Q: The target is the XisI protein from Chloroflexota: MDRVKQYQKILEHTLLRYAEYTPSHGNIEMYPIFDESRGHYLLLGIGWDRNGRVHSTLLHCRLQNGKVWLEQENTDTNVAEELVAAGIAKEDIVLGFYRPERRALTEFAVA

The starting nanobody, numbered sequentially along its chain, is: QVQLQESGGGLVQAGGSLRLSCAASGNTFGTGYMGWYRQAPGKEREFVAAIIRKGWTIYADSVKGRFTISRDNAKNTVYLQMNSLKPEDTAVYYCASYRGEYWGQGTQVTVSS

Structure prediction before any mutation:
């Protein structure tokens, strides 16, 4: 399996795990959205709680040019380290939610 | 603990169909994310398909459009409908829980050309 296809499945498995096992309250569902052709992998929390409408992105990963961009991470876990443990090389992960200058201070790729 | 029992394997001609079943018992938390894997002789075990309790699925590229994973939550059973079978699909098929904590014994699928 080539690297891009391997990374794609790792992202899908990871987001499905969060979809099944992320605790929620009220009437909130976790909604995985995979656009493999455009390289976008999202997990949305959608519903209602006592404060009103819930519509938020828990995770947004983008697979581009052989690299995985973490564009949004609203979990209480270290998703980047989970992706490394699942087989994505650190040099292929970009913390997209940081400015490039801050990315340079990490072990992950700048771009 | 979770116990997984596969059934439905066998010998089938290329182009044919088989339906595998995986009956799960034990901890309901451990059966929320279930999948199928396969291993051909001399090859590493590879992912085939996965499903969560709410019905969301993923598939390996090699089986998309031909295989369908489904589940019956009331029976705690996961299915793999395999259509348009090819000799390359010949393998032992394993039902597995999330992250491979629990595995079935495997069921042989042999596709003759």

A: All the structures and binding outcomes here are computed predictions, not measurements.

Q: The first mutant pairs Y33->M in CDR1 with Y98->N in CDR3. Binder Y33 hydrogen-bonds to target H13 and Y21 and lies against L16, R17 and Y21, while binder Y98 touches and hydrogen-bonds to R17. Would this be a gain or a loss for binding?

A: A large predicted loss, with no reliable binding pose. Removing two rings from the target helix may strip away too much contact, but neither substitution can be blamed individually.

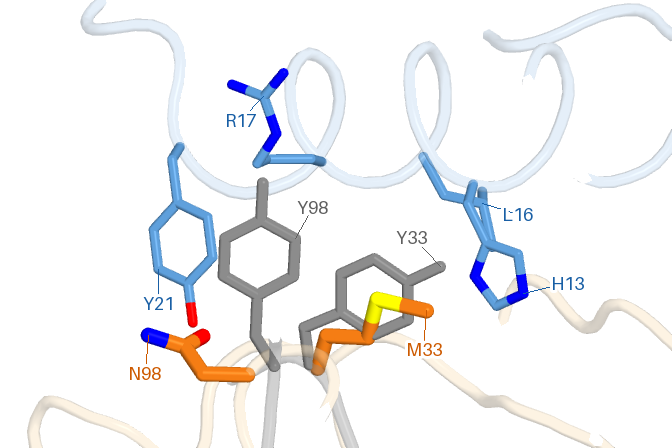
Y33->M and Y98->N overlaid on the earlier pose, with old side chains gray, new ones orange and target H13, L16, R17 and Y21 blue. Dashes in these pictures mark polar contacts in a single prediction; the description keeps to bonds found in a majority of the models.

Q: Next, Y33->Q comes with I58->Y in CDR2, where the isoleucine nestles among target E12, H13, L16 and F34. Where does this mutant stand relative to the best design so far?

A: Far behind in the prediction, and its placement is uncertain. Glutamine gives up the aromatic surface, and tyrosine may crowd the isoleucine's niche. Either could be responsible.

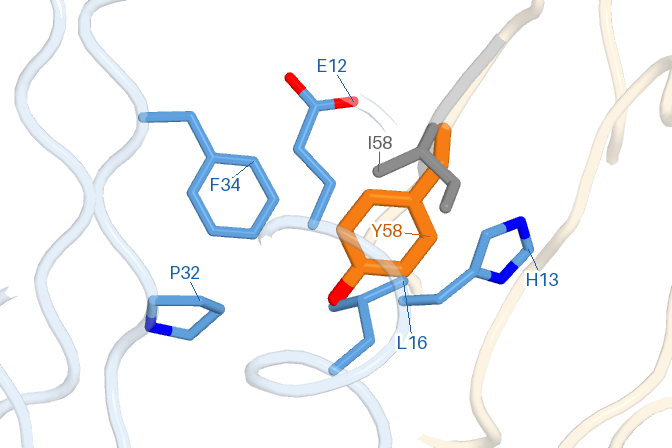
I58->Y on the earlier pose, among target E12, H13, L16, P32 and F34.

Q: Rate I52->N, at a CDR2 residue resting against target L16, A19 and E20.

A: Most likely harmful to predicted binding. No convincing complex emerges, and a polar amide is probably a poor partner for the nonpolar leucine and alanine.

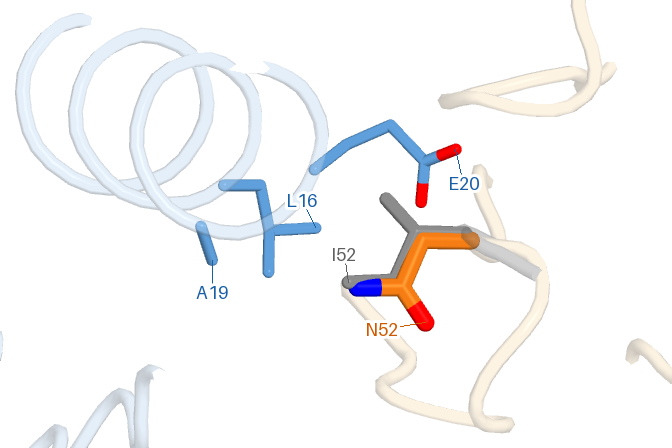
I52->N on the earlier pose, beside target L16, A19 and E20.

Q: R53 in CDR2 makes a salt bridge and a backbone hydrogen bond with target E20. Would R53->K be a gain or a loss?

A: A large computed loss, without a dependable pose. Lysine keeps the charge, so arginine's reach or its forked hydrogen-bonding group may be what matters.

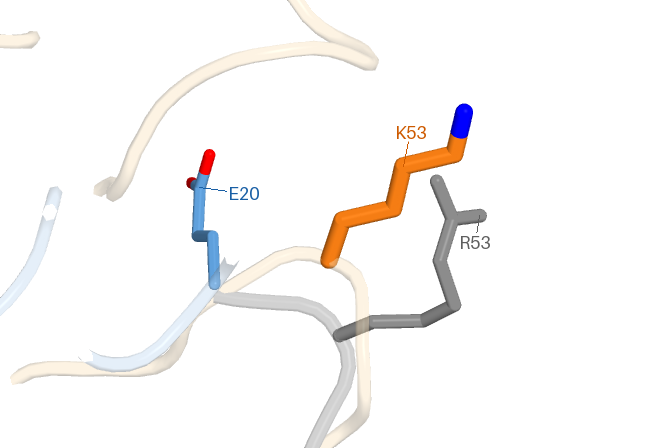
R53->K beside target E20.

Q: Where does Y33->R stand by itself, replacing the ring that spans target H13, L16, R17 and Y21?

A: Far behind the starting design, as modelled, with its contacts unresolved. A flexible, charged chain probably cannot cover the helix as tyrosine does, and target R17 may repel it.

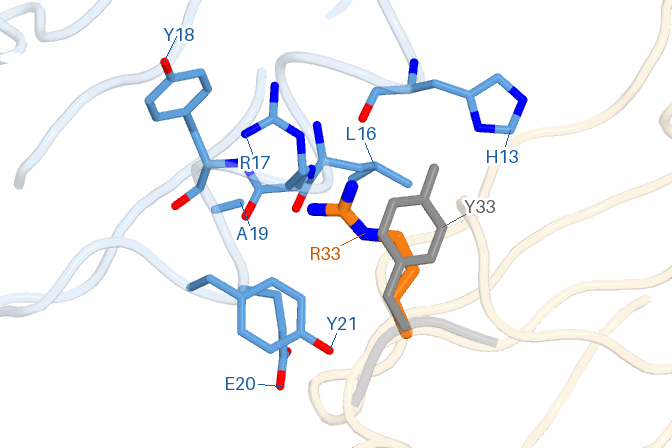
Y33->R on the earlier pose, along target H13 and L16 through Y21.

Q: R99 in CDR3 sits near another positive charge, target R17. How do you rate R99->D?

A: Very harmful, by prediction. Reversing the charge might be expected to turn repulsion into attraction, yet no reliable pose results. The contacts do not explain this one.

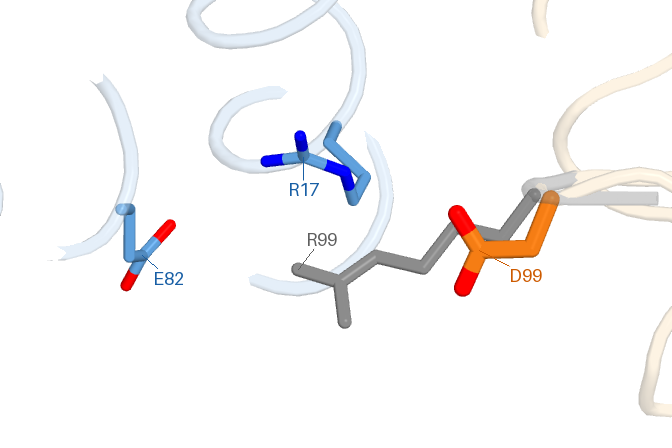
R99->D with target R17 and E82.

Q: Y33->L replaces the same helix-covering ring, and T57->L changes a CDR2 residue that only grazes target L16. Together, a gain or a loss?

A: A heavy predicted loss, with no clear docking position. Leucine is hydrophobic but lacks tyrosine's flat face and hydroxyl, which may matter, though T57->L could contribute too.

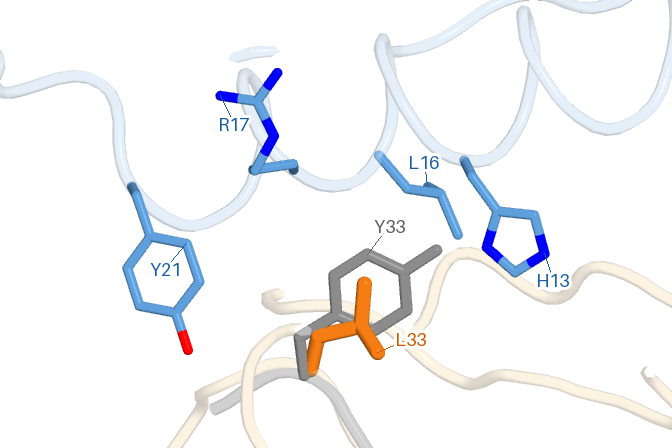
Y33->L on the earlier pose, near target H13, L16, R17 and Y21.

Q: W56 in CDR2 leans on Y31 and P32 in a target strand. Where does W56->Y stand?

A: Far behind in computed binding, and the nanobody cannot be placed with confidence. Tyrosine's single ring may cover too little of the patch that tryptophan spans.

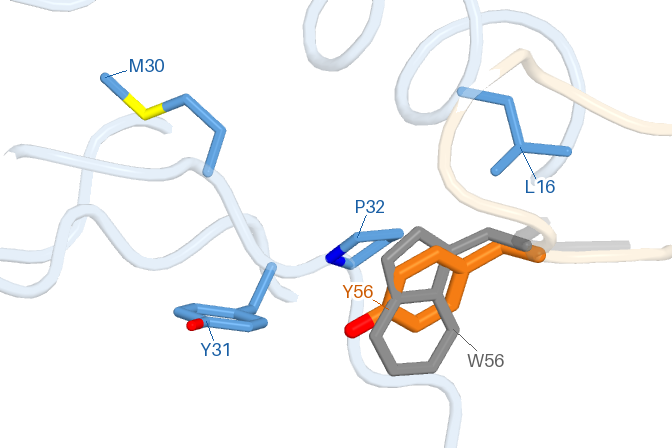
W56->Y near target L16, M30, Y31 and P32.

Q: Rate I58->H, in the niche lined by target E12, H13, L16 and F34.

A: Most likely very harmful, according to a prediction that leaves the pose in doubt. A flat, polar imidazole probably fits poorly against the leucine and phenylalanine.

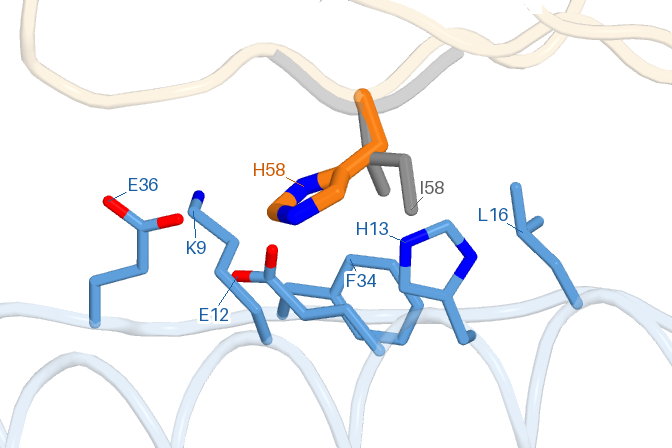
I58->H on the earlier pose, among target K9, E12, H13, L16, F34 and E36.

Q: G32 in CDR1 brushes target E20 and Y21, and binder T57 brushes L16. Would G32->K with T57->L be a gain or a loss?

A: A large modelled loss, with no trustworthy contacts to examine. The loop may need glycine's small size or flexibility, but the effects of the two substitutions cannot be separated.

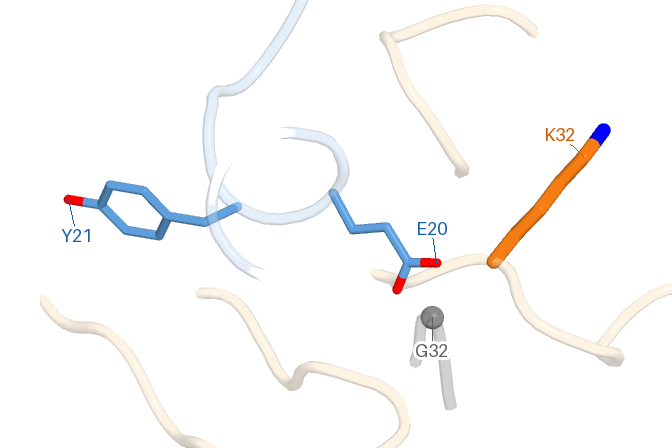
G32->K beside target E20 and Y21.

Q: Where does R53->Y stand, replacing the arginine paired with target E20?

A: It is predicted to fall far behind, without settling into a pose. Tyrosine cannot form the salt bridge, and since lysine also fares badly, both charge and geometry seem to count.

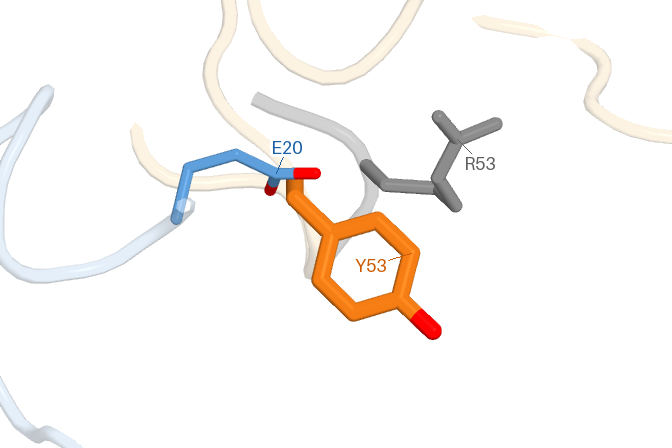
R53->Y on the earlier pose, next to target E20.

Q: Rate G32->T with I58->L. The glycine skims target E20 and Y21, and the isoleucine meets target E12, H13, L16 and F34.

A: Very harmful to expected binding, with no credible complex. Threonine may strain the loop, or leucine's different branching may spoil the fit. The unchanged starting nanobody is still the best design so far.

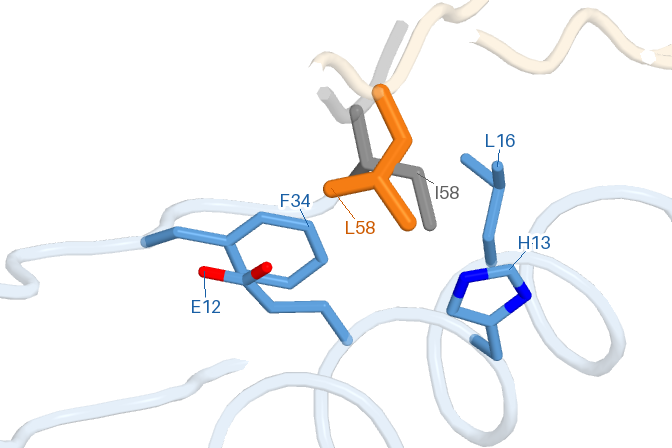
I58->L among target E12, H13, L16 and F34.

Q: In CDR3, Y98 touches and hydrogen-bonds to target R17, while R99 puts a like charge near it. Would Y98->F with R99->F be a gain or a loss?

A: A predicted gain, and both substitutions carry forward. Binder F98 gives up the hydrogen bond and rests on target H13, while binder F99 meets target Y21. Aromatic packing and relief of repulsion plausibly help, though neither substitution is tested alone. Aspartate at 99 also removes the positive charge and fares badly, so that relief is probably not the whole explanation.

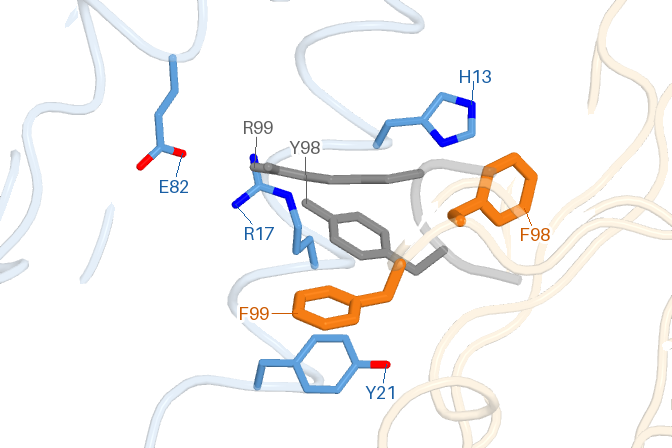
Y98->F and R99->F with target H13, R17, Y21 and E82.

Q: I58->V shortens the side chain touching target E12, H13, L16 and F34. Where does it stand against the best design so far?

A: Behind it in the prediction, so isoleucine stays. Valine keeps the other contacts but loses target H13, suggesting that it underfills the niche. New hydrogen bonds involving backbone atoms, from binder K54 to target E20 and binder W56 to target M30, apparently do not compensate.

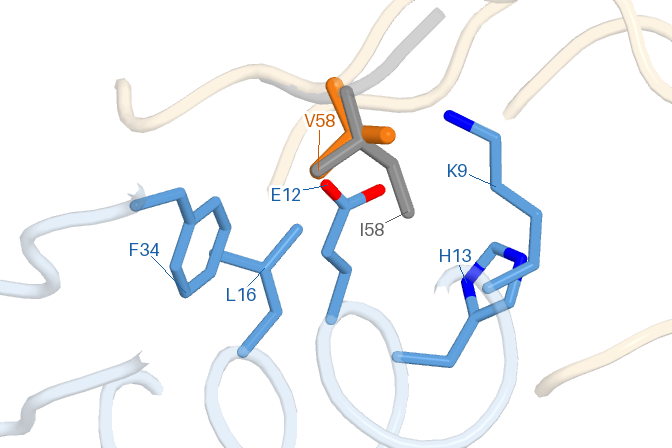
I58->V among target K9, E12, H13, L16 and F34.

Q: Rate G30->Y, at a CDR1 glycine in glancing contact with target Y21.

A: Most likely beneficial to computed binding, and it is kept. The tyrosine itself still only grazes Y21. Elsewhere, binder F98 shifts from target H13 to Y21, and binder Y33 loses its packing against target L16 and R17. The benefit may come indirectly from how the loops settle, but the contacts give no clear reason.

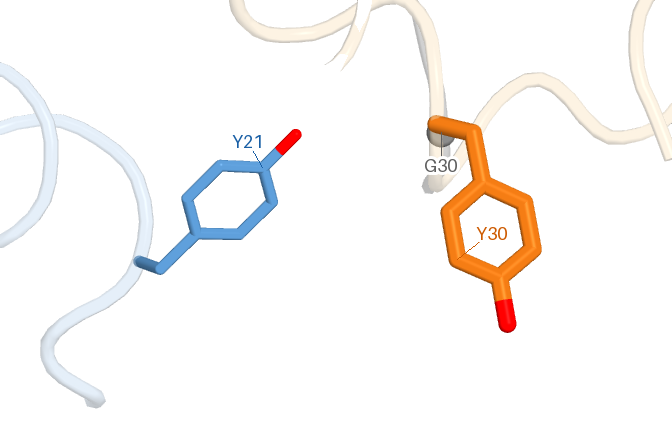
G30->Y beside target Y21.

Q: Binder Y33 now touches and hydrogen-bonds to target H13. K54 in CDR2 lies against target E20 and hydrogen-bonds to the backbone of A19. Would Y33->W with K54->A be a gain or a loss?

A: A large predicted loss, with no reliable pose, so neither is kept. Tryptophan may be too bulky or miss the bond to H13, and alanine may forfeit the lysine's contacts. Their separate shares are unknown.

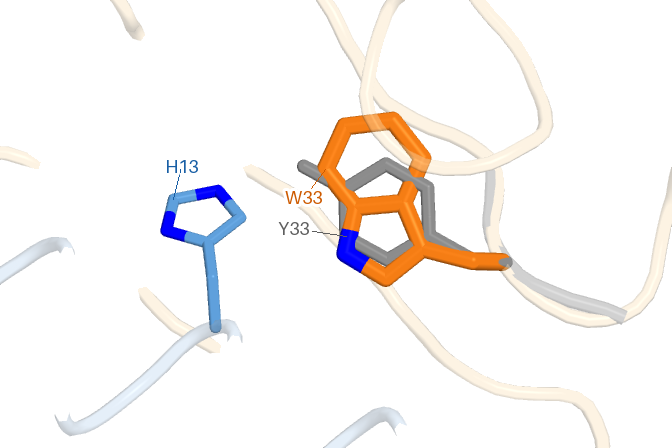
Y33->W on the earlier pose, next to target H13.

Q: Which design is best overall?

A: The one carrying G30->Y, Y98->F and R99->F: QVQLQESGGGLVQAGGSLRLSCAASGNTFYTGYMGWYRQAPGKEREFVAAIIRKGWTIYADSVKGRFTISRDNAKNTVYLQMNSLKPEDTAVYYCASFFGEYWGQGTQVTVSS

It is predicted to bind far better than the starting nanobody, with moderate confidence in the modelled interface.

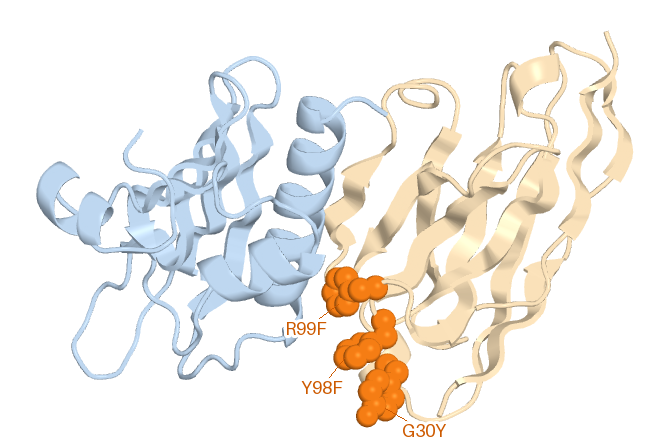
The final complex, with the target pale blue, the binder pale orange and the side chains from G30->Y, Y98->F and R99->F as orange spheres.

Q: What does this target want from a binder?

A: The predictions favor well-fitted nonpolar and aromatic side chains along the target helix from E12 to Y21. That means binder I52 against target L16 and A19, binder I58 in the niche by target H13, L16 and F34, and the binder's F98 and F99 together around target Y21. They also favor binder Y33 for its hydrogen bond to target H13, R53 for its salt bridge with target E20, and W56 for covering target Y31 and P32. Tyrosine at binder position 30 helps for less clear reasons. Framework D61 and K64 form salt bridges with target K5 and E36, respectively, though their importance is untested.

The predictions argue against polar replacements for the two isoleucines, against replacing Y33 (although only arginine is tried there alone), and against aspartate at 99 despite the nearby target arginine. Similar chemistry is not enough either: R53->K, W56->Y and I58->V all lower predicted binding, which suggests that this surface rewards exact length and shape.